The target was 6,7-dimethyl-8-ribityllumazine synthase from Dehalococcoides mccartyi, an enzyme of riboflavin biosynthesis.

Target sequence: MGKEFSGVLNGQGLKIALVVSRFNEFITSKLLSGAKDSLERHGVSADNTDVAWVPGAFEIPLVAQKLAKSGRYDAVVCLGAVIRGSTPHFEYVSSEVSKGIARVGLDAGLPVIFGVITADSIEQAIERAGTKMGNKGFDAATQAIEVANLMKNLT

The binder was a 123-residue nanobody, which began as: QVQLQESGGGLVQPGGSLRLSCAASGFTSSYGAMNWVRQAPGEGREWVSSIRLNNGYTYYADSVKGRFTIARDNVKNTLYLLMDSLKSDDTAVYYCARRPGLARGGVEYIDSWGQGTQVTVSS

Computed backbone of the complex, before any changes:
Amino acid sequence: MGKEFSGVLNGQGLKIALVVSRFNEFITSKLLSGAKDSLERHGVSADNTDVAWVPGAFEIPLVAQKLAKSGRYDAVVCLGAVIRGSTPHFEYVSSEVSKGIARVGLDAGLPVIFGVITADSIEQAIERAGTKMGNKGFDAATQAIEVANLMKNLT
Amino acid sequence: QVQLQESGGGLVQPGGSLRLSCAASGFTSSYGAMNWVRQAPGEGREWVSSIRLNNGYTYYADSVKGRFTIARDNVKNTLYLLMDSLKSDDTAVYYCARRPGLARGGVEYIDSWGQGTQVTVSS
């Protein structure tokens, strides 16, 4: 019988970094609030949560890499909003951000979670940064806890 | 169960060098970090250095940067601490320790400890 591996949603003892883009802050501030809510509800103390603000989503991978390689964290959560019509060069930015975040996680060997909204409209972005049940920041932080704990269980 | 056994401690003159070894067995995961932690007489335990198991990244306390080097032999599953330019302040029992997470600093969340090896730097 093969093993089944999973991560529990207990954040006690985890140290988490949040990287948040300032561009489209009316959305990203809601993503940050959602992420903090999830971390608190799952037992990650505020003292174990650090926040780094970056100018825009394009700067997220570089800063996430520095944090992921620092040795201070068990996971990094990336929060941003790339909105068609609001973000110049939408398709280029959305592609480079998603690829960059994925590469950081693979290179650093720890969870680096994609919590960036890529949306076709401002209204669509608002819907994904809404209530805590529909907040991408909340979901990304929850995933970070699960994956960090999953990684501890893998042999 | 995880078993850690340190060796290589001893008496050395200021400015001298030592190499500590830690034989490790019983690991079931390549996630987390191996650590050196020291305890001077009458003091608490002080984190010294870490190496991540999955990628080999190394981290050092400010008090030892440039003087100490952590290394790991992946084949023998042996952790080393190469100590150069030793000072009297480095006198301590040195422990090999496993942290199942990737964060460094302090002694929180260490789940396995060795017995320790004494390092004495005579004035």
């Amino acid at each position: 019988m093969g093993k089944e591996f999973s991560g529990v949603l207990n954040g006690q003892g985890l140290k988490i970094a949040l990287v948040v883009s300032r561009f489209n802050e009316f959305i990203t501030s809601k993503l940050l609030s959602g992420a903090k809510d999830s971390l608190e509800r799952h037992g990650v103390s505020a003292d174990n949560t650090d926040v780094a603000w970056v100018p825009g989503a394009f700067e997220i991978p570089l800063v996430a890499q520095k944090l992921a390689k620092s040795g201070r964290y068990d996971a990094v959560v990336c929060l941003g909003a790339v909105i068609r019509g609001s973000t110049p060069h939408f398709e280029y930015v959305s592609s480079e951000v998603s690829k960059g975040i994925a590469r950081v996680g693979l290179d650093a060997g720890l969870p680096v979670i994609f919590g960036v909204i890529t949306a076709d409209s401002i209204e669509q972005a608002i819907e994904r940064a809404g209530t805590k049940m529909g907040n991408k920041g909340f979901d990304a932080a929850t995933q970070a806890i699960e994956v960090a704990n999953l990684m501890k269980n893998l042999t | 169960q995880v078993q850690l056994q340190e060796s290589g401690g001893g008496l050395v003159q200021p400015g001298g060098s030592l190499r500590l070894s830690c034989a490790a067995s019983g690991f079931t995961s390549s996630y987390g970090a191996m650590n050196w932690v020291r305890q001077a007489p009458g003091e608490g335990r002080e984190w010294v250095s870490s190496i991540r198991l999955n990628n080999g990244y190394t981290y050092y306390a400010d008090s030892v940067k440039g003087r100490f080097t952590i290394a790991r032999d992946n084949v023998k599953n042996t952790l080393y601490l190469l100590m150069d330019s030793l000072k009297s302040d480095d006198t301590a029992v040195y422990y090999c320790a496993r942290r199942p997470g990737l964060a460094r600093g302090g002694v929180e969340y260490i789940d396995s400890w060795g017995q320790g090896t004494q390092v004495t730097v005579s004035s």

The site consisted mostly of loops and adjoining helices, including target Gly13 to Lys15, Ala68 to Asp74, Asp107 to Pro111 and the C-terminal region. Numbering is sequential along each chain and follows no antibody scheme. All structures and binding effects here were computed, not measured.

## Step 1: G101L

G101L replaced a CDR3 glycine in the starting design, which had no reliable pose from which to read contacts. Bearing this substitution, the binder was predicted to bind less strongly. Its placement remained uncertain, so contacts could not explain the loss.

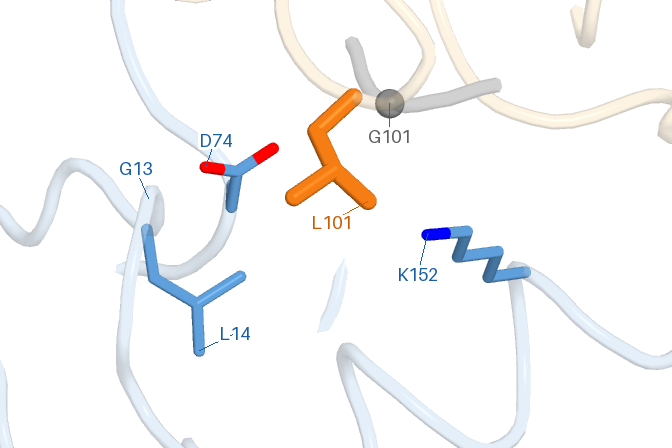
G101L, with the old residue in gray, the new one in orange and target Gly13, Leu14, Asp74 and Lys152 in blue. In every panel, a dashed line is a polar contact in that particular model; the text counts only contacts that most of the models share.

## Step 2: G101K

G101K put a long, positively charged side chain in place of the same glycine. Against the running best, still the starting design, it likely lost on binding. Again no dependable pose emerged to suggest why.

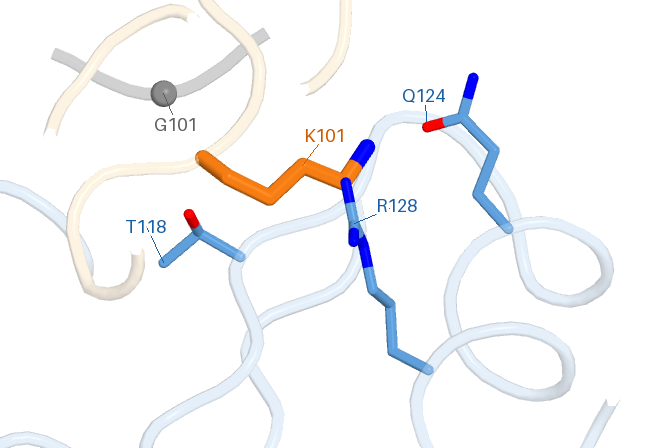
G101K, with the old binder laid onto the new pose, beside target Thr118, Gln124 and Arg128.

## Step 3: R104Y

R104Y exchanged a CDR3 arginine, whose contacts were unknown, for tyrosine. The mutation likely favored complex formation and was kept. The binder now had a defined pose: the backbone of its Tyr104 hydrogen-bonded to target Lys15 and to the backbone of Gly71, and the residue rested against Gly71 and Arg72. Removing a positive charge near target Lys15 and Arg72 may have helped.

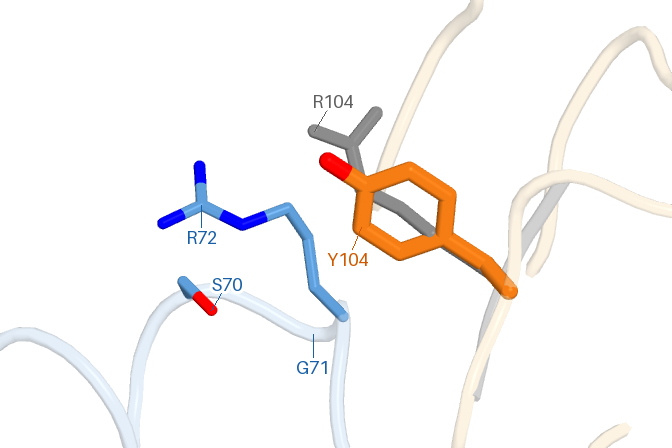
R104Y beside target Ser70, Gly71 and Arg72.

## Step 4: S29V

S29V altered a CDR1 serine that hydrogen-bonded to the backbone of target Leu154. Predicted affinity after the mutation was reduced, and serine stayed. The variant could not be placed reliably, perhaps because valine has no hydroxyl to make that bond.

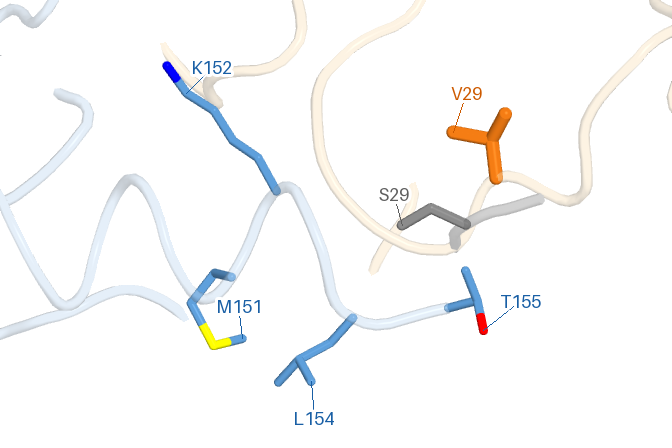
S29V beside target Met151, Lys152, Leu154 and Thr155.

## Step 5: S29E

S29E swapped the same serine, the partner of target Leu154, for glutamate. With this change, the binder ended up binding worse in the model, and its pose was unresolved. Glutamate is polar, but it is longer and cannot donate a hydrogen bond, which may have made it a poor substitute.

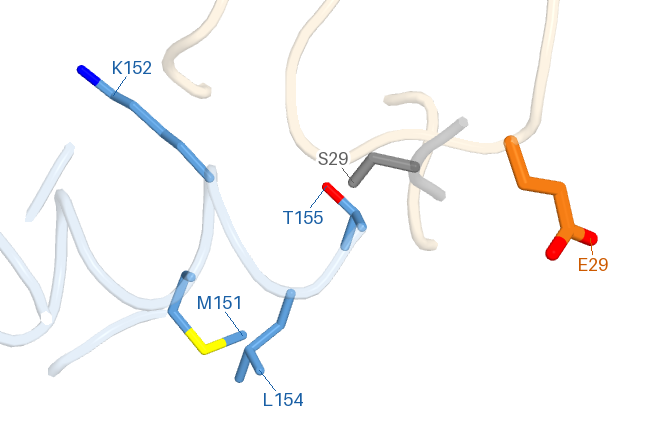
S29E near target Met151, Lys152, Leu154 and Thr155.

## Step 6: Y59T

Y59T shortened a CDR2 tyrosine that hydrogen-bonded to the backbone of target Lys69 and lay against Ser70 and Gly71. Carrying threonine, the binder was predicted to bind far less strongly, so tyrosine stayed. No credible pose remained. Threonine has a hydroxyl, but probably lacked the reach and flat packing surface of the ring.

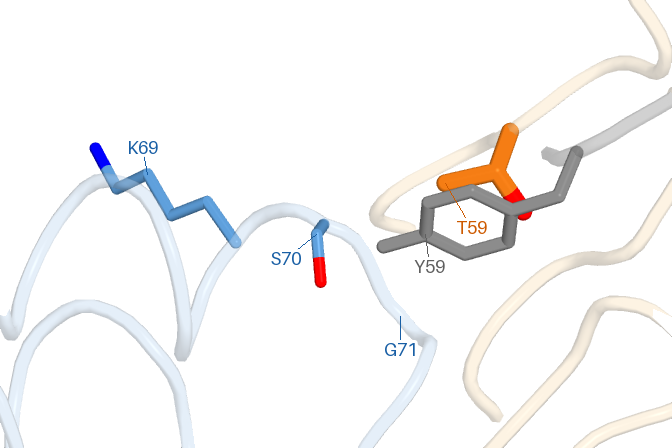
Y59T beside target Lys69, Ser70 and Gly71.

## Step 7: R99T

R99T removed a CDR3 arginine that formed a salt bridge with target Asp74 and a hydrogen bond to the backbone of Gly13. Against the running best, it likely lost on binding by a wide margin. The complex became ill-defined, plausibly because a short, neutral side chain could replace neither interaction.

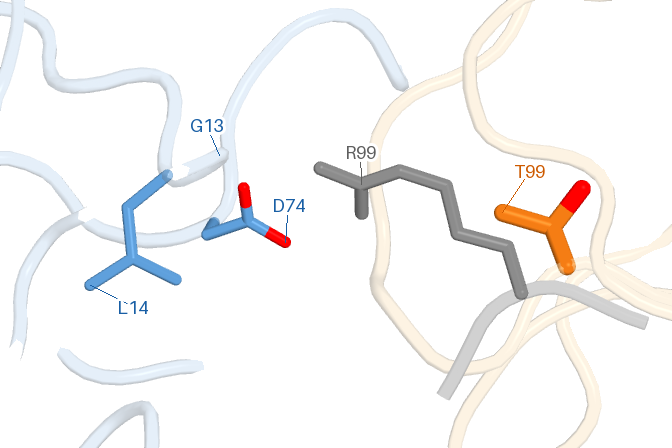
R99T beside target Gly13, Leu14 and Asp74.

## Step 8: T28S

T28S took a methyl group from a CDR1 threonine that only grazed target Thr155. It likely disfavored complex formation and was dropped. The variant had no settled pose, a result that so slight a contact did not explain.

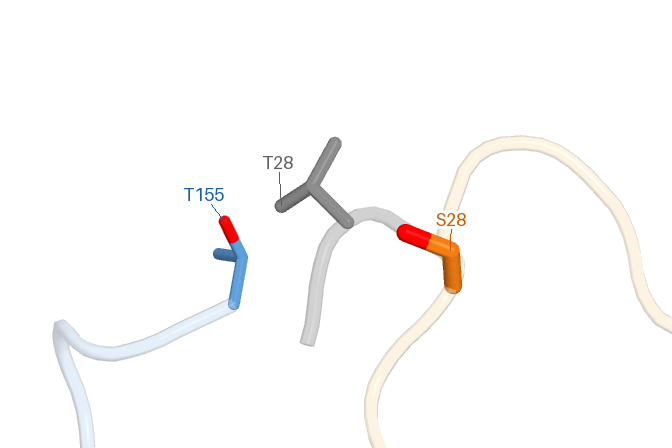
T28S beside target Thr155.

## Step 9: S29R

S29R put arginine in place of the serine bonded to the backbone of target Leu154. Computed affinity fell, leaving the R104Y design as the running best. The pose was again uncertain. With hydrophobic, acidic and basic replacements all losing, the position appeared to suit a small hydroxyl side chain.

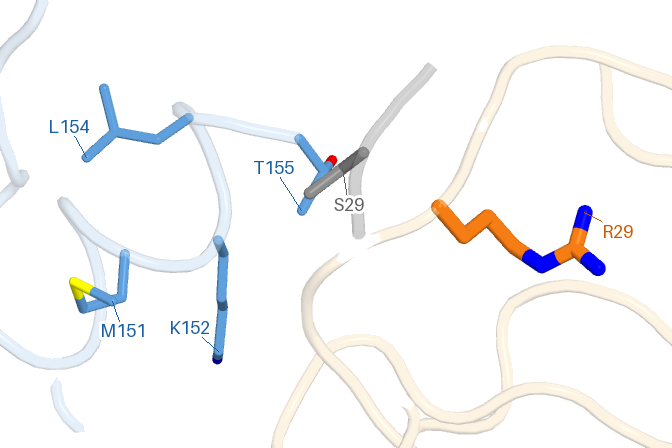
S29R alongside target Met151, Lys152, Leu154 and Thr155.

## Step 10: G101L

G101L was now made on the R104Y design, where binder Gly101 made only glancing contact with target Asp74 and Lys152. The binder ended up binding better in the model, and leucine was carried forward. It packed against target Leu14, Asp74 and Lys152, probably covering nonpolar surface that glycine left open. The same mutation had lost in step 1, so its value apparently depended on a loop already positioned by R104Y.

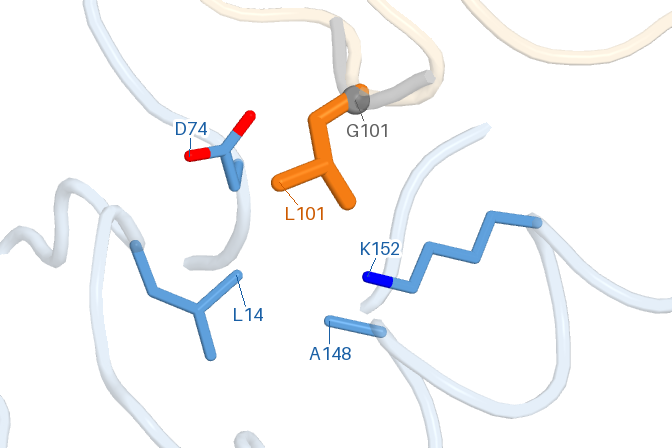
G101L among target Leu14, Asp74, Ala148 and Lys152.

## Step 11: Y59E

Y59E replaced the tyrosine that bonded to the backbone of target Lys69 and covered Ser70 and Gly71. Bearing glutamate, the binder was expected to bind far less strongly, and the mutation was discarded. As with threonine, no trustworthy pose resulted, suggesting that this stretch of target suited a ring tipped with a hydrogen-bond donor.

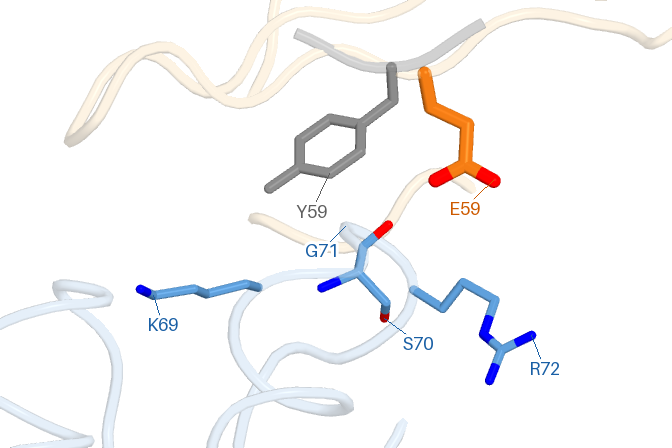
Y59E beside target Lys69, Ser70, Gly71 and Arg72.

## Step 12: Y104V

Y104V shrank the tyrosine that lay on target Gly71 and Arg72 and bonded through its backbone to Lys15 and Gly71. Against the running best, it likely won on binding by a large margin and was adopted. Binder Val104 kept the backbone bond and packing with Gly71 but gave up Lys15 and Arg72, while binder Leu101 stopped packing against target Asp74. These losses did not explain the gain. The ring was evidently dispensable, and a β-branched valine may have steadied the loop's backbone.

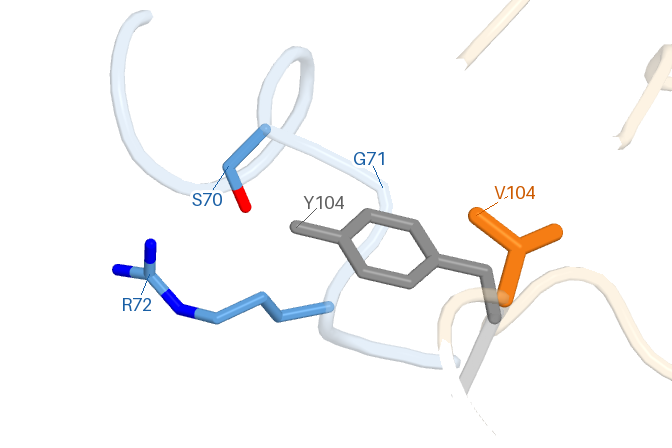
Y104V beside target Ser70, Gly71 and Arg72.

## Step 13: L102V and G106R

L102V and G106R came together in CDR3. Binder Leu102 had touched target Leu110 and bonded through its backbone to Asp74, while binder Gly106 had no lasting contact. The pair likely favored complex formation, and both were kept.

Val102 preserved the leucine's contacts and added packing against target Asp74. Arg106 hydrogen-bonded to target Asn48, though it sat near the positive charge of Lys15. Binder Leu101 and Ala103 also gained packing against target Ala148 and Asp74, respectively. A closer fit or the new bond could have contributed, and neither mutation could be credited alone.

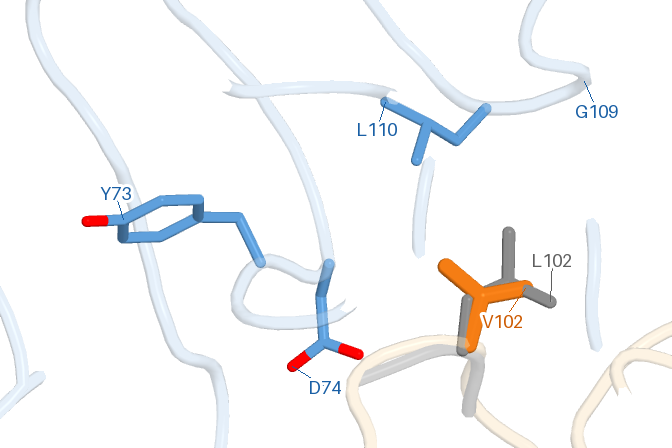
L102V among target Tyr73, Asp74, Gly109 and Leu110.

## Step 14: R52D and V102A

R52D reversed the charge of a CDR2 arginine that hydrogen-bonded to the backbones of target Ala68 and Tyr73, while V102A trimmed the valine contacting target Asp74 and Leu110. Predicted affinity afterward was sharply reduced, and neither was retained. The binder could no longer be placed with confidence. Aspartate cannot donate arginine's hydrogen bonds and alanine offers less packing, so either or both may have been responsible.

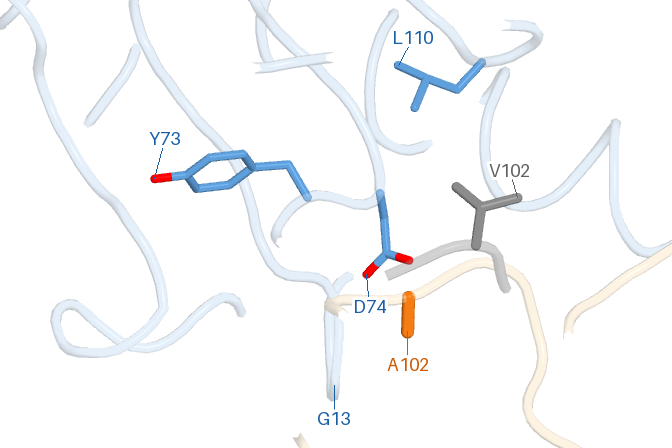
V102A, with the variant laid onto the earlier design's pose, near target Gly13, Tyr73, Asp74 and Leu110.

## Step 15: Y109D

Y109D replaced a CDR3 tyrosine that leaned on target Gln12 and Gly13. With aspartate there, the binder ended up binding better in the prediction and became the running best. Binder Asp109 formed a salt bridge with target Lys15, which now had binder Arg99 nearby as well as Arg106. The negative charge probably eased this cluster of positive groups.

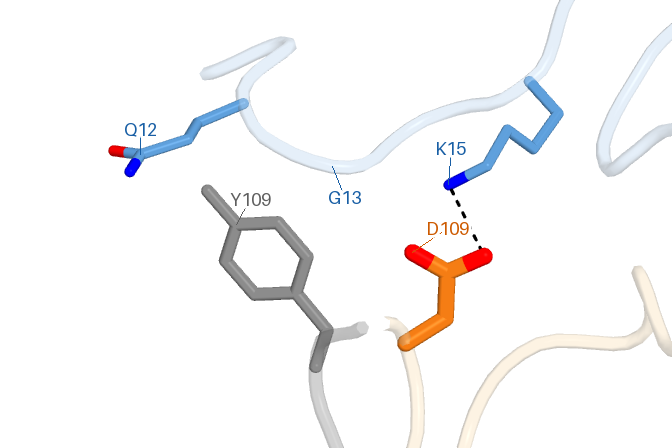
Y109D beside target Gln12, Gly13 and Lys15.

## The resulting design

The best design overall carried G101L, L102V, R104V, G106R and Y109D relative to the start. It was predicted to bind far better than the starting design, with a confidently modelled interface.

Final sequence: QVQLQESGGGLVQPGGSLRLSCAASGFTSSYGAMNWVRQAPGEGREWVSSIRLNNGYTYYADSVKGRFTIARDNVKNTLYLLMDSLKSDDTAVYYCARRPLVAVGRVEDIDSWGQGTQVTVSS

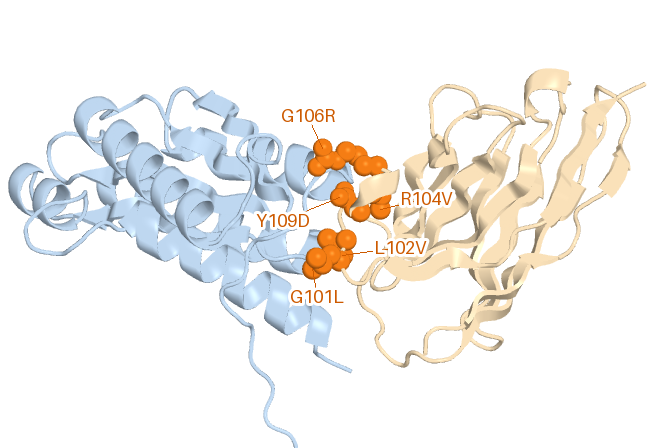
The whole final complex, with the target pale blue, the binder pale orange and side chains that differ from the start as orange spheres.

The predictions favored a binder that offered hydrogen bonds to the target's exposed backbone. That meant a small hydroxyl at binder Ser29 for target Leu154, and a hydroxyl-bearing ring at binder Tyr59 for target Lys69 to Gly71. The long donor side chain of binder Arg52 probably belonged with these, although it was never changed alone.

In CDR3, they favored Arg99 opposite target Asp74, an aspartate at 109 opposite target Lys15, and aliphatic side chains between them: leucine at 101 and compact valine at 104. Binder Val102 and Arg106 were supported only as a pair. The backbone from 102 to 104 also bonded to target Asp74 and Gly71.

The predictions argued most strongly against the replacements tried at binder Tyr59 and Arg99 and against R52D with V102A, and plainly against those at Thr28 and Ser29. They also supported retrying a mutation that had lost before the binder had a defined pose.